# Side-chain chemistry at a designed interface with HapK

A binder that covers an exposed protein surface has to bury nonpolar side chains while finding partners for the charges around them. The REDY-like protein HapK from Algoriphagus poses this problem where its helices lie beside its strands, with hydrophobic residues set among acidic and basic ones. The starting point is a helical minibinder of 82 residues. Nothing here was measured: every structure and every effect on binding comes from a prediction model.

Target sequence, possibly one domain of the protein: MKKVIITAKVEDSAKWEEGFRTHGELFKRQTCASPIHISIQEGNEVALIFEVENLDTYMKILETEGPAAMANDGVIRETVKIFVMDKEFHL

Starting binder: SRRERLRELVQKLFVEAFILYIRYGADDDDDDDIGDDERRRVRASARRILRALSELERKGIEPEIVRRLRSMLRRLLRRLES

Backbone model:
Amino acid sequence: MKKVIITAKVEDSAKWEEGFRTHGELFKRQTCASPIHISIQEGNEVALIFEVENLDTYMKILETEGPAAMANDGVIRETVKIFVMDKEFHL
Amino acid sequence: SRRERLRELVQKLFVEAFILYIRYGADDDDDDDIGDDERRRVRASARRILRALSELERKGIEPEIVRRLRSMLRRLLRRLES
């Protein structure tokens, strides 16, 4: 499983969350594990954390269906950041 | 191990390629505002990533992911060369 964080600015946080919550089947096809955790901050900034079973499948579907979903939800694409966790600190 | 480090490199290249694709590769009206200098920088970045991916493909590291990343970046370059 790969742990992924995505952050972005959006046009309207409420509209974004409403649209985001309609994408459950898309995320399942992308092999995202349940749950996907989200945070919405002041200034229309959003973050999500999730795990992906198959990164190749995730990428394939994001490439073809992702842009339309982001546009529908009002994501400001030039603000998107993606982090794939690759390091650990054990206490 | 050397293979583990190369797989980590694929992951970093994946993130870089997807950020470029998300920002510049999707078909929408905001792409029309990219200036010539930014276009050249993005194309140069995509080409650097493609060269690194070609090396990883020759080494057989994560071949399915590498092939898809190369395909995605080639589409991005075609859009930016018009």

The binder meets HapK through its first helix, the acidic loop that follows, and its third helix. All swaps are in the binder. Each mutant is made from the best design so far and compared with it, and swaps are kept only where stated.

## The first helix and the acidic loop

Valine in place of Gln11 leaves predicted binding about the same. The glutamine hydrogen-bonds to the target's Lys2 and rests against its Val84, whereas valine keeps only the nonpolar contact. The hydrogen bond therefore seems dispensable.

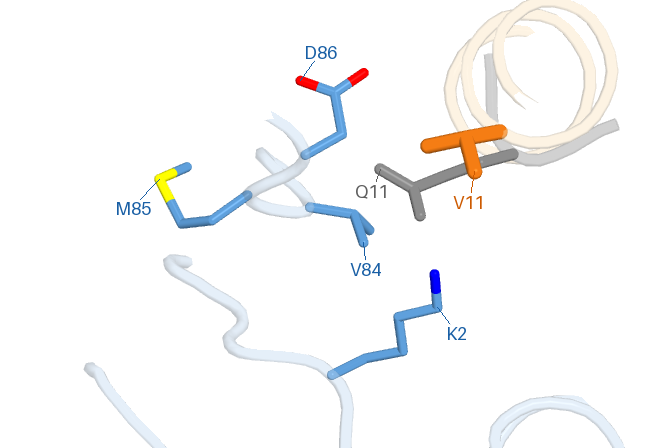
Valine in place of Gln11, near the target's Lys2 and Val84, with the old side chain gray, the new one orange and target residues blue. Throughout, dashed lines are the polar contacts of just the one model drawn; the description keeps to bonds found in a majority of the models.

With tryptophan in place of Arg23 and histidine in place of Met72, the predicted effect is negative. Arg23 lies along the target's Glu78 and hydrogen-bonds to the backbone of Val80, while Met72 touches Glu63. The mutant has no reliable pose, and the loss cannot be assigned to either swap.

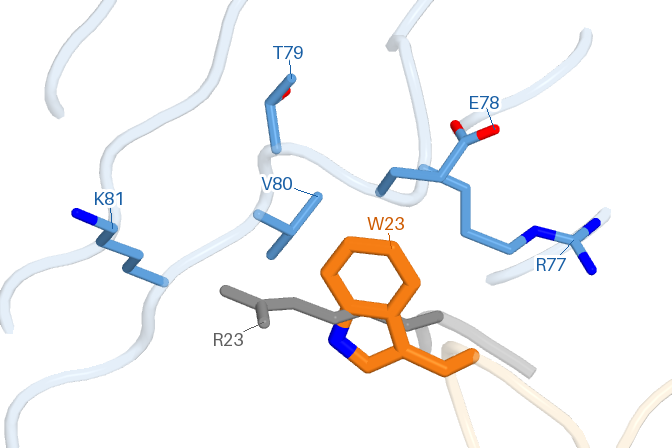
Tryptophan in place of Arg23, with the target's Arg77, Glu78 and Val80.

Glutamine in place of Asp28 makes little predicted difference. The aspartate forms a salt bridge with the target's Arg77, which a neutral amide cannot reproduce. The model is unsure how this mutant sits, so the contacts do not explain its tolerance.

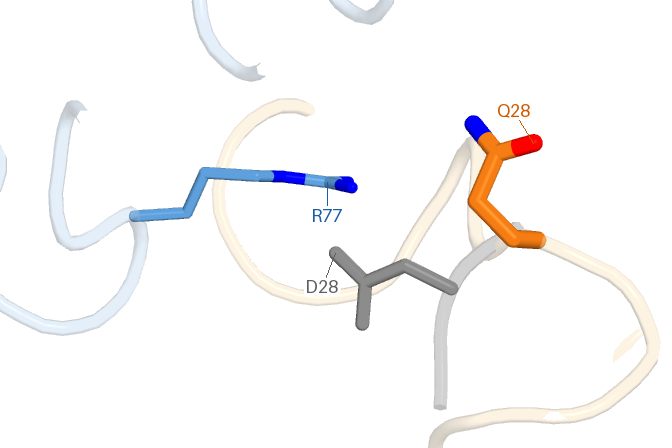
Glutamine in place of Asp28, beside the target's Arg77.

Combining glutamine in place of Asp30 with aspartate in place of Glu64 is also predicted to be neutral. Asp30 only grazes the target's Arg77, whereas glutamine lies against it and forms a hydrogen bond. The shorter acid at position 64 largely withdraws from the like-charged Asp56 of the target. Both changes look chemically favorable, yet together they bring no evident benefit.

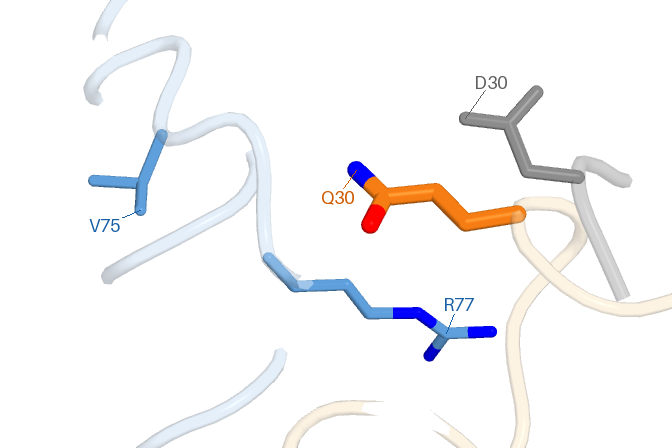
Glutamine in place of Asp30, with the target's Val75 and Arg77.

Asparagine in place of Ile22 is expected to hurt. Isoleucine fits against the target's Met70 and Val80, where a polar amide would probably shed water without finding a partner. This remains an inference, since the mutant's pose is uncertain.

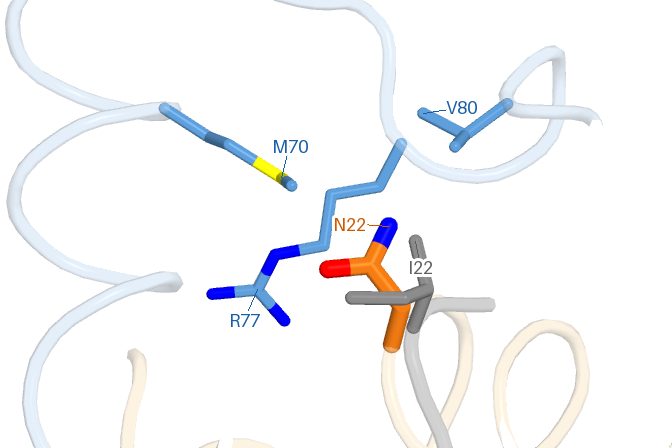
Asparagine in place of Ile22, among the target's Met70, Arg77 and Val80.

A mutant with tyrosine in place of Arg23 and glutamate in place of Met72 is predicted to bind more weakly. Again there is no trustworthy pose. Tyrosine removes a positive charge beside the target's Glu78, and glutamate puts a negative one near Glu63; either could contribute.

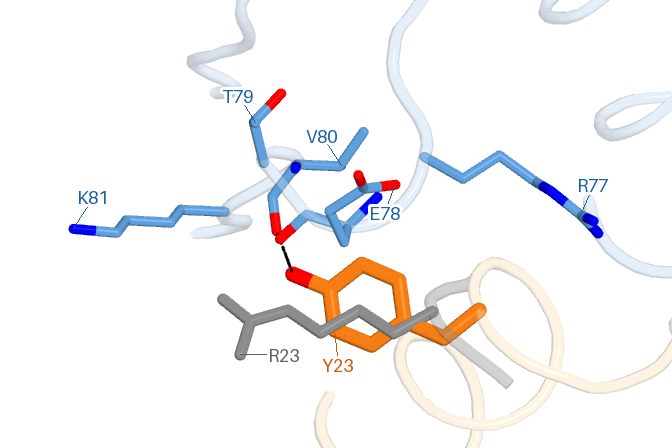
Tyrosine in place of Arg23, with the target's Arg77, Glu78 and Val80.

## Where both helices meet the target's helical face

Leucine in place of Ile65 gives a large predicted gain. Isoleucine touches the target's Asp56, but leucine, which branches farther from the backbone, also reaches Leu55. The first helix adjusts too: the binder's Phe18 trades Met59 for Ile82, and its Tyr21 gains Met59 and Leu62. A closer nonpolar fit, perhaps helped by leucine's preference for helices, is a plausible cause. Leu65 is carried forward in the new best design so far.

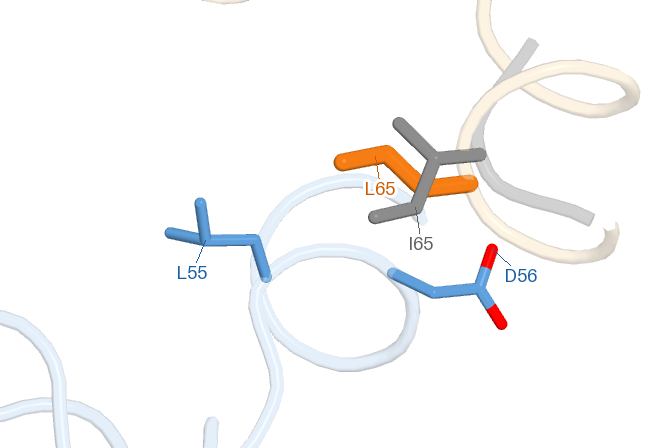
Leucine in place of Ile65, against the target's Leu55 and Asp56.

Tyrosine in place of Arg68 brings a predicted loss. Arginine forms a salt bridge with the target's Asp56, hydrogen-bonds to its backbone, and lies across Met59 and Lys60. Tyrosine still covers Met59 and Lys60 but gives up Asp56 for a hydrogen bond to Glu63, apparently a poor exchange.

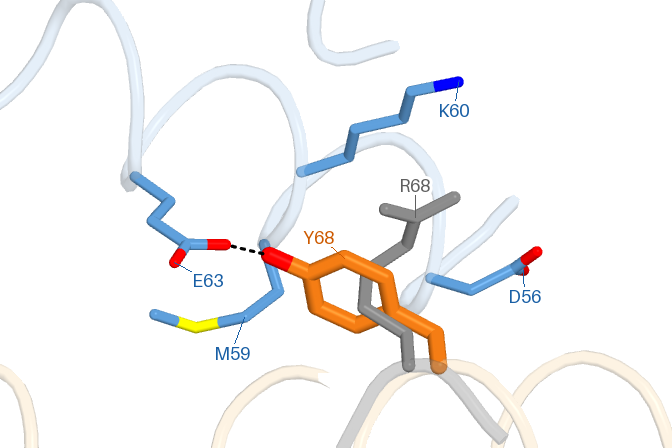
Tyrosine in place of Arg68, with the target's Asp56, Met59, Lys60 and Glu63.

Predicted binding hardly changes with tryptophan in place of Tyr21. Both rings cover the target's Met59, Leu62 and Glu63. The indole extends to Pro67 but lacks tyrosine's hydrogen bond to the Glu63 backbone, and these differences may cancel.

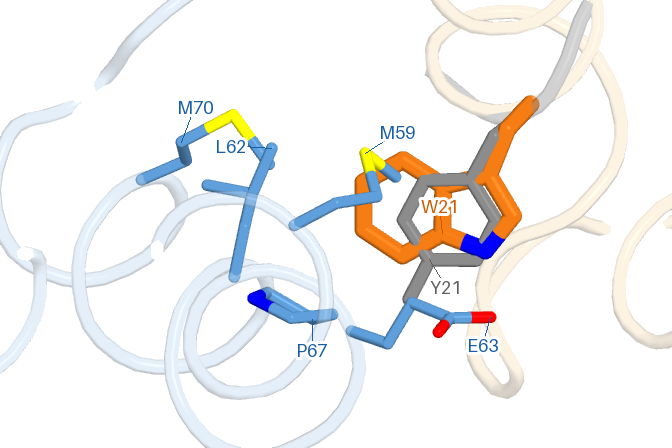
Tryptophan in place of Tyr21, with the target's Met59, Leu62, Glu63 and Pro67.

Methionine in place of Phe14, together with tryptophan in place of Tyr21, produces a large predicted loss. Phenylalanine spans the target's Leu55, Met59 and Val84, of which methionine retains only Leu55. Trp21 now meets just Glu63, and the binder's Leu65 leaves Leu55. Since tryptophan alone is tolerated, suspicion falls on position 14.

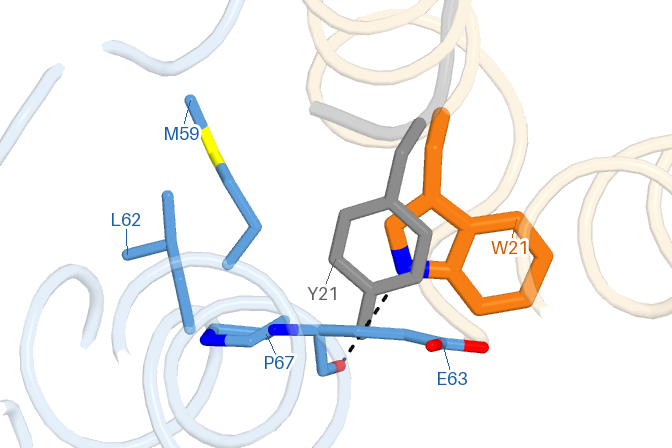
Tryptophan in place of Tyr21, near the target's Met59, Leu62, Glu63 and Pro67.

On its own, methionine in place of Phe14 has a strongly negative predicted effect. It reaches the target's Leu55 and Met59 but not Val84, while the binder's Phe18 slips off Leu62 and Ile82. This swap is thus sufficient for a large loss. The broad, rigid ring seems to bridge helix and strand in a way that a flexible thioether cannot.

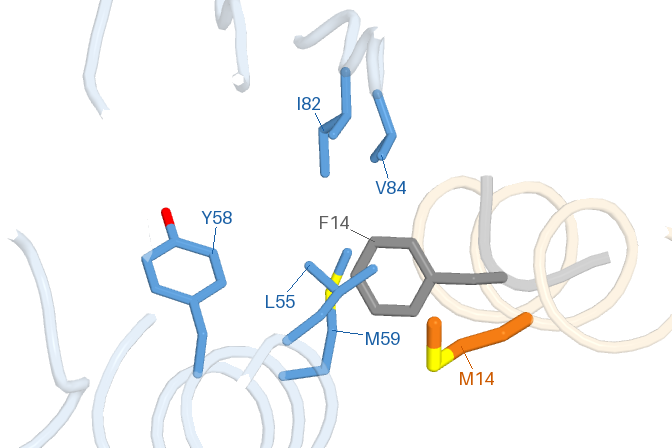
Methionine in place of Phe14, among the target's Leu55, Tyr58, Met59, Ile82 and Val84.

Valine in place of Phe18 with tryptophan in place of Tyr21 is predicted to bind more weakly. Valine keeps phenylalanine's contacts with the target's Leu62 and Ile82 and adds Met59. Trp21, however, lacks tyrosine's contacts with Met59 and Leu62, holding only Glu63. The swaps may interfere with each other, though a cost from valine itself cannot be excluded.

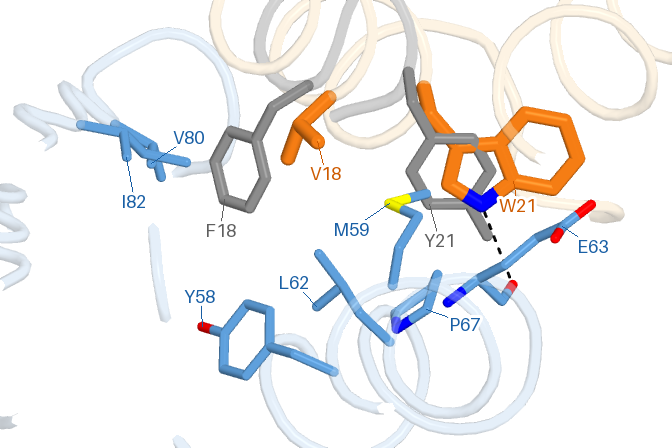
Valine in place of Phe18 and tryptophan in place of Tyr21, with the target's Met59, Leu62, Glu63 and Ile82.

Pairing tyrosine in place of Arg68 with isoleucine in place of Leu76 is expected to hurt. Neither residue at position 76 makes lasting contact with HapK. Tyr68 again abandons the target's Asp56 for Glu63, and the resemblance to the single swap suggests that it accounts for the loss.

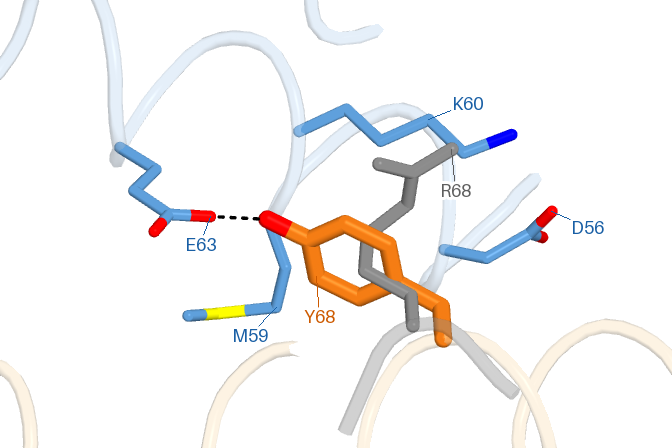
Tyrosine in place of Arg68, beside the target's Asp56, Met59, Lys60 and Glu63.

For glutamine in place of Leu65, the predicted loss is large. Leucine lies against the target's Leu55 and Asp56, whereas the mutant cannot be placed with confidence. A polar amide is probably a poor neighbor for Leu55.

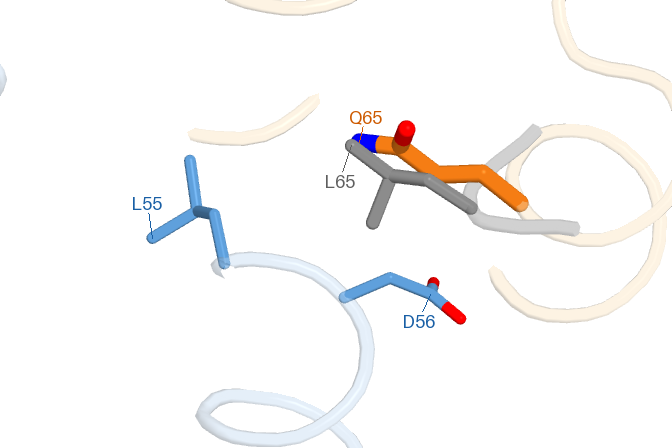
Glutamine in place of Leu65, with the target's Leu55 and Asp56.

## The nonpolar center and its charged rim

With valine in place of Phe18 and isoleucine in place of Asp29, the binder is predicted to bind more tightly. Val18 keeps the target's Ile82 and exchanges Leu62 for Met59, while the binder's Ile19 gains Val80 and its Tyr21 gains Pro67. Ile29 merely brushes Arg77, where the aspartate had no stable contact. The smaller residue at position 18 may let its neighbors settle closer, or the loop may benefit from losing a charge; neither swap is tested alone. Both are carried forward in the best design so far.

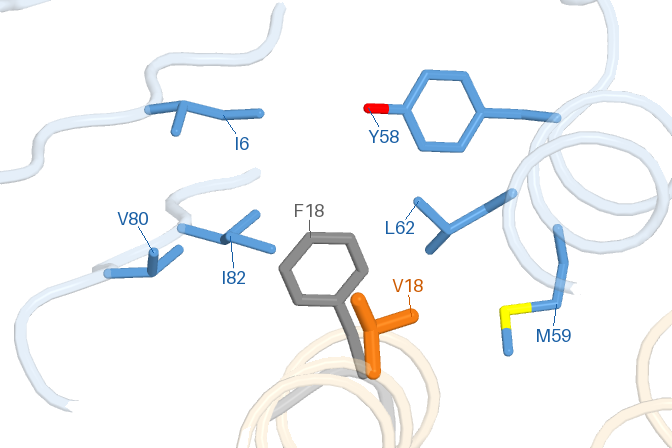
Valine in place of Phe18, with the target's Tyr58, Met59, Leu62, Val80 and Ile82.

In this new background, methionine in place of Phe14 gives a large predicted loss. The ring here touches the target's Leu55, Tyr58, Met59 and Val84. Methionine drops Tyr58 and Val84 and picks up Asp56, while the binder's Gln11 and Val18 lose their packing against the strands. As before, the ring appears to hold the helix across the site.

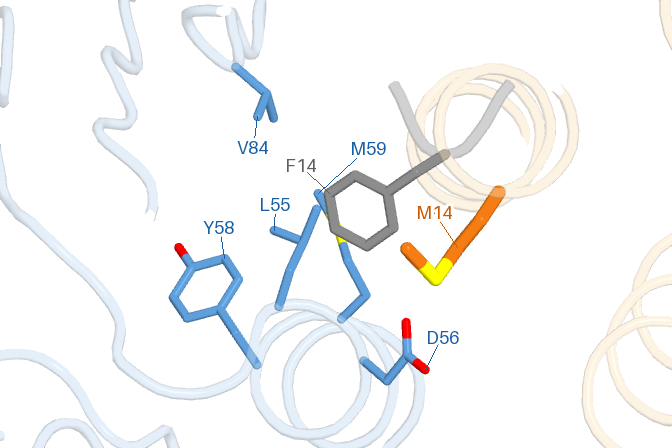
Methionine in place of Phe14, among the target's Leu55, Asp56, Tyr58, Met59 and Val84.

Tyrosine in place of Arg68 with valine in place of Leu69 is expected to hurt considerably. Tyr68 hydrogen-bonds to the target's Glu63 and loses both Asp56 and Met59, and Val69 falls short of Met59, which leucine touches. The binder's Gln11 also moves from Lys2 and Val84 to Asp56. Uncovering Met59 may compound the missing salt bridge, but valine's share is not isolated.

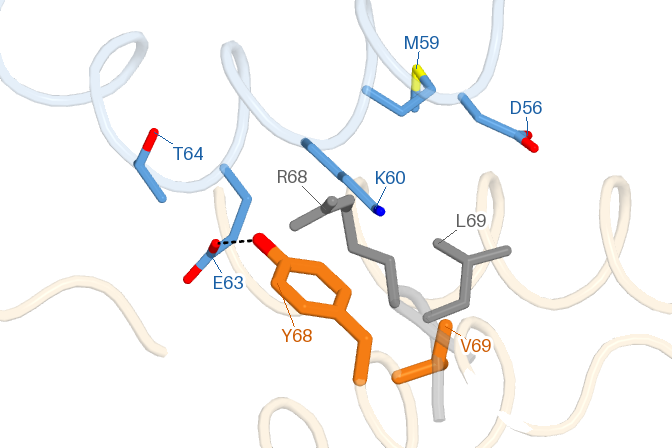
Tyrosine in place of Arg68 and valine in place of Leu69, with the target's Asp56, Met59, Lys60 and Glu63.

The predicted effect of alanine in place of Asp28 is negative. The salt bridge to the target's Arg77 gives way to a glancing contact. Because glutamine is tolerated in the starting design, charge alone may not explain this: a polar side chain may suffice, or the two backgrounds may differ.

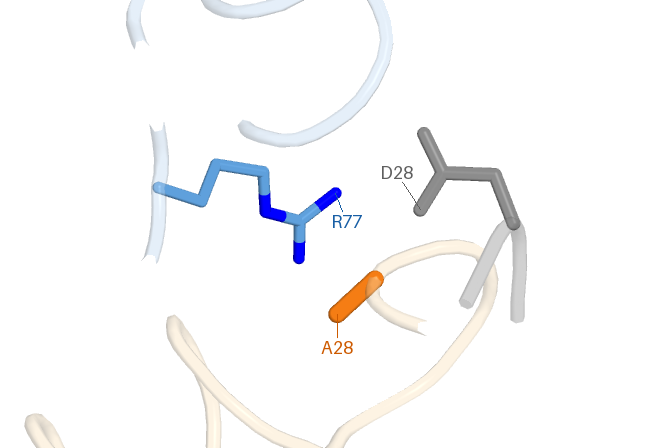
Alanine in place of Asp28, near the target's Arg77, with the old binder laid onto the new pose.

Lysine in place of Leu65 is predicted to bind far more weakly. It forms a salt bridge with the target's Asp56 but leaves Leu55, which the binder's Phe14 also loses. As with glutamine, polarity seems to displace a valuable nonpolar contact, and the new ion pair does not compensate.

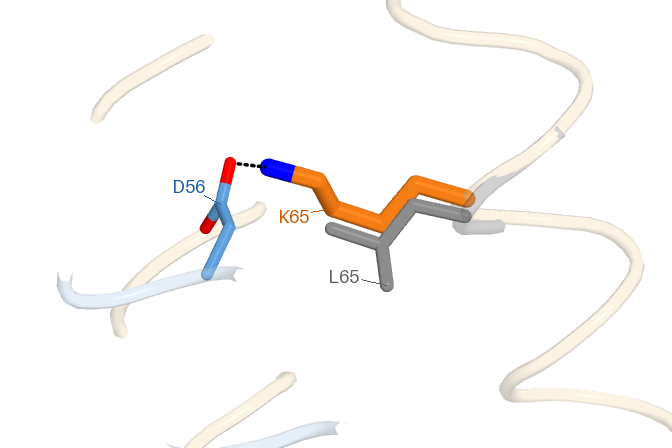
Lysine in place of Leu65, beside the target's Asp56, with the old binder laid onto the new pose.

## What HapK asks of a binder

The best design overall carries valine in place of Phe18, isoleucine in place of Asp29 and leucine in place of Ile65. It shows a large predicted gain over the start, and its interface is modelled with confidence.

Final binder: SRRERLRELVQKLFVEAVILYIRYGADDIDDDDIGDDERRRVRASARRILRALSELERKGIEPELVRRLRSMLRRLLRRLES

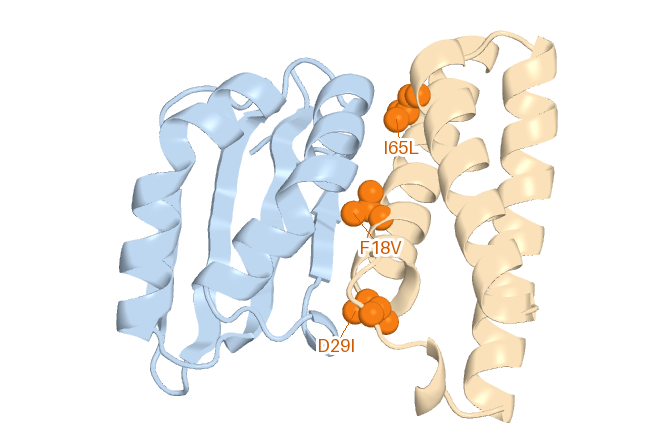
The whole final complex, with the target pale blue, the binder pale orange and side chains that differ from the start as orange spheres.

The predictions favor a continuous nonpolar cover over the target's Leu55, Met59, Ile82 and Val84. The binder positions that matter most clearly are 14, where phenylalanine spans helix and strand, and 65, where leucine reaches Leu55. Isoleucine at 22 extends this cover to the target's Met70 and Val80. Position 21 accepts tyrosine or, as a lone swap, tryptophan, while valine at 18 is favored only in the design that also has Ile29.

At the rim, the predictions favor binder Arg68 against the target's Asp56, and an acidic or at least polar residue at 28 facing Arg77. Evidence for keeping the binder's Arg23, Leu69 and Met72 is weaker, since it comes only from paired swaps. The substitutions to avoid are methionine at 14, tyrosine at 68, alanine at 28, and polar residues at 22 or 65, even when they offer a new hydrogen bond or salt bridge.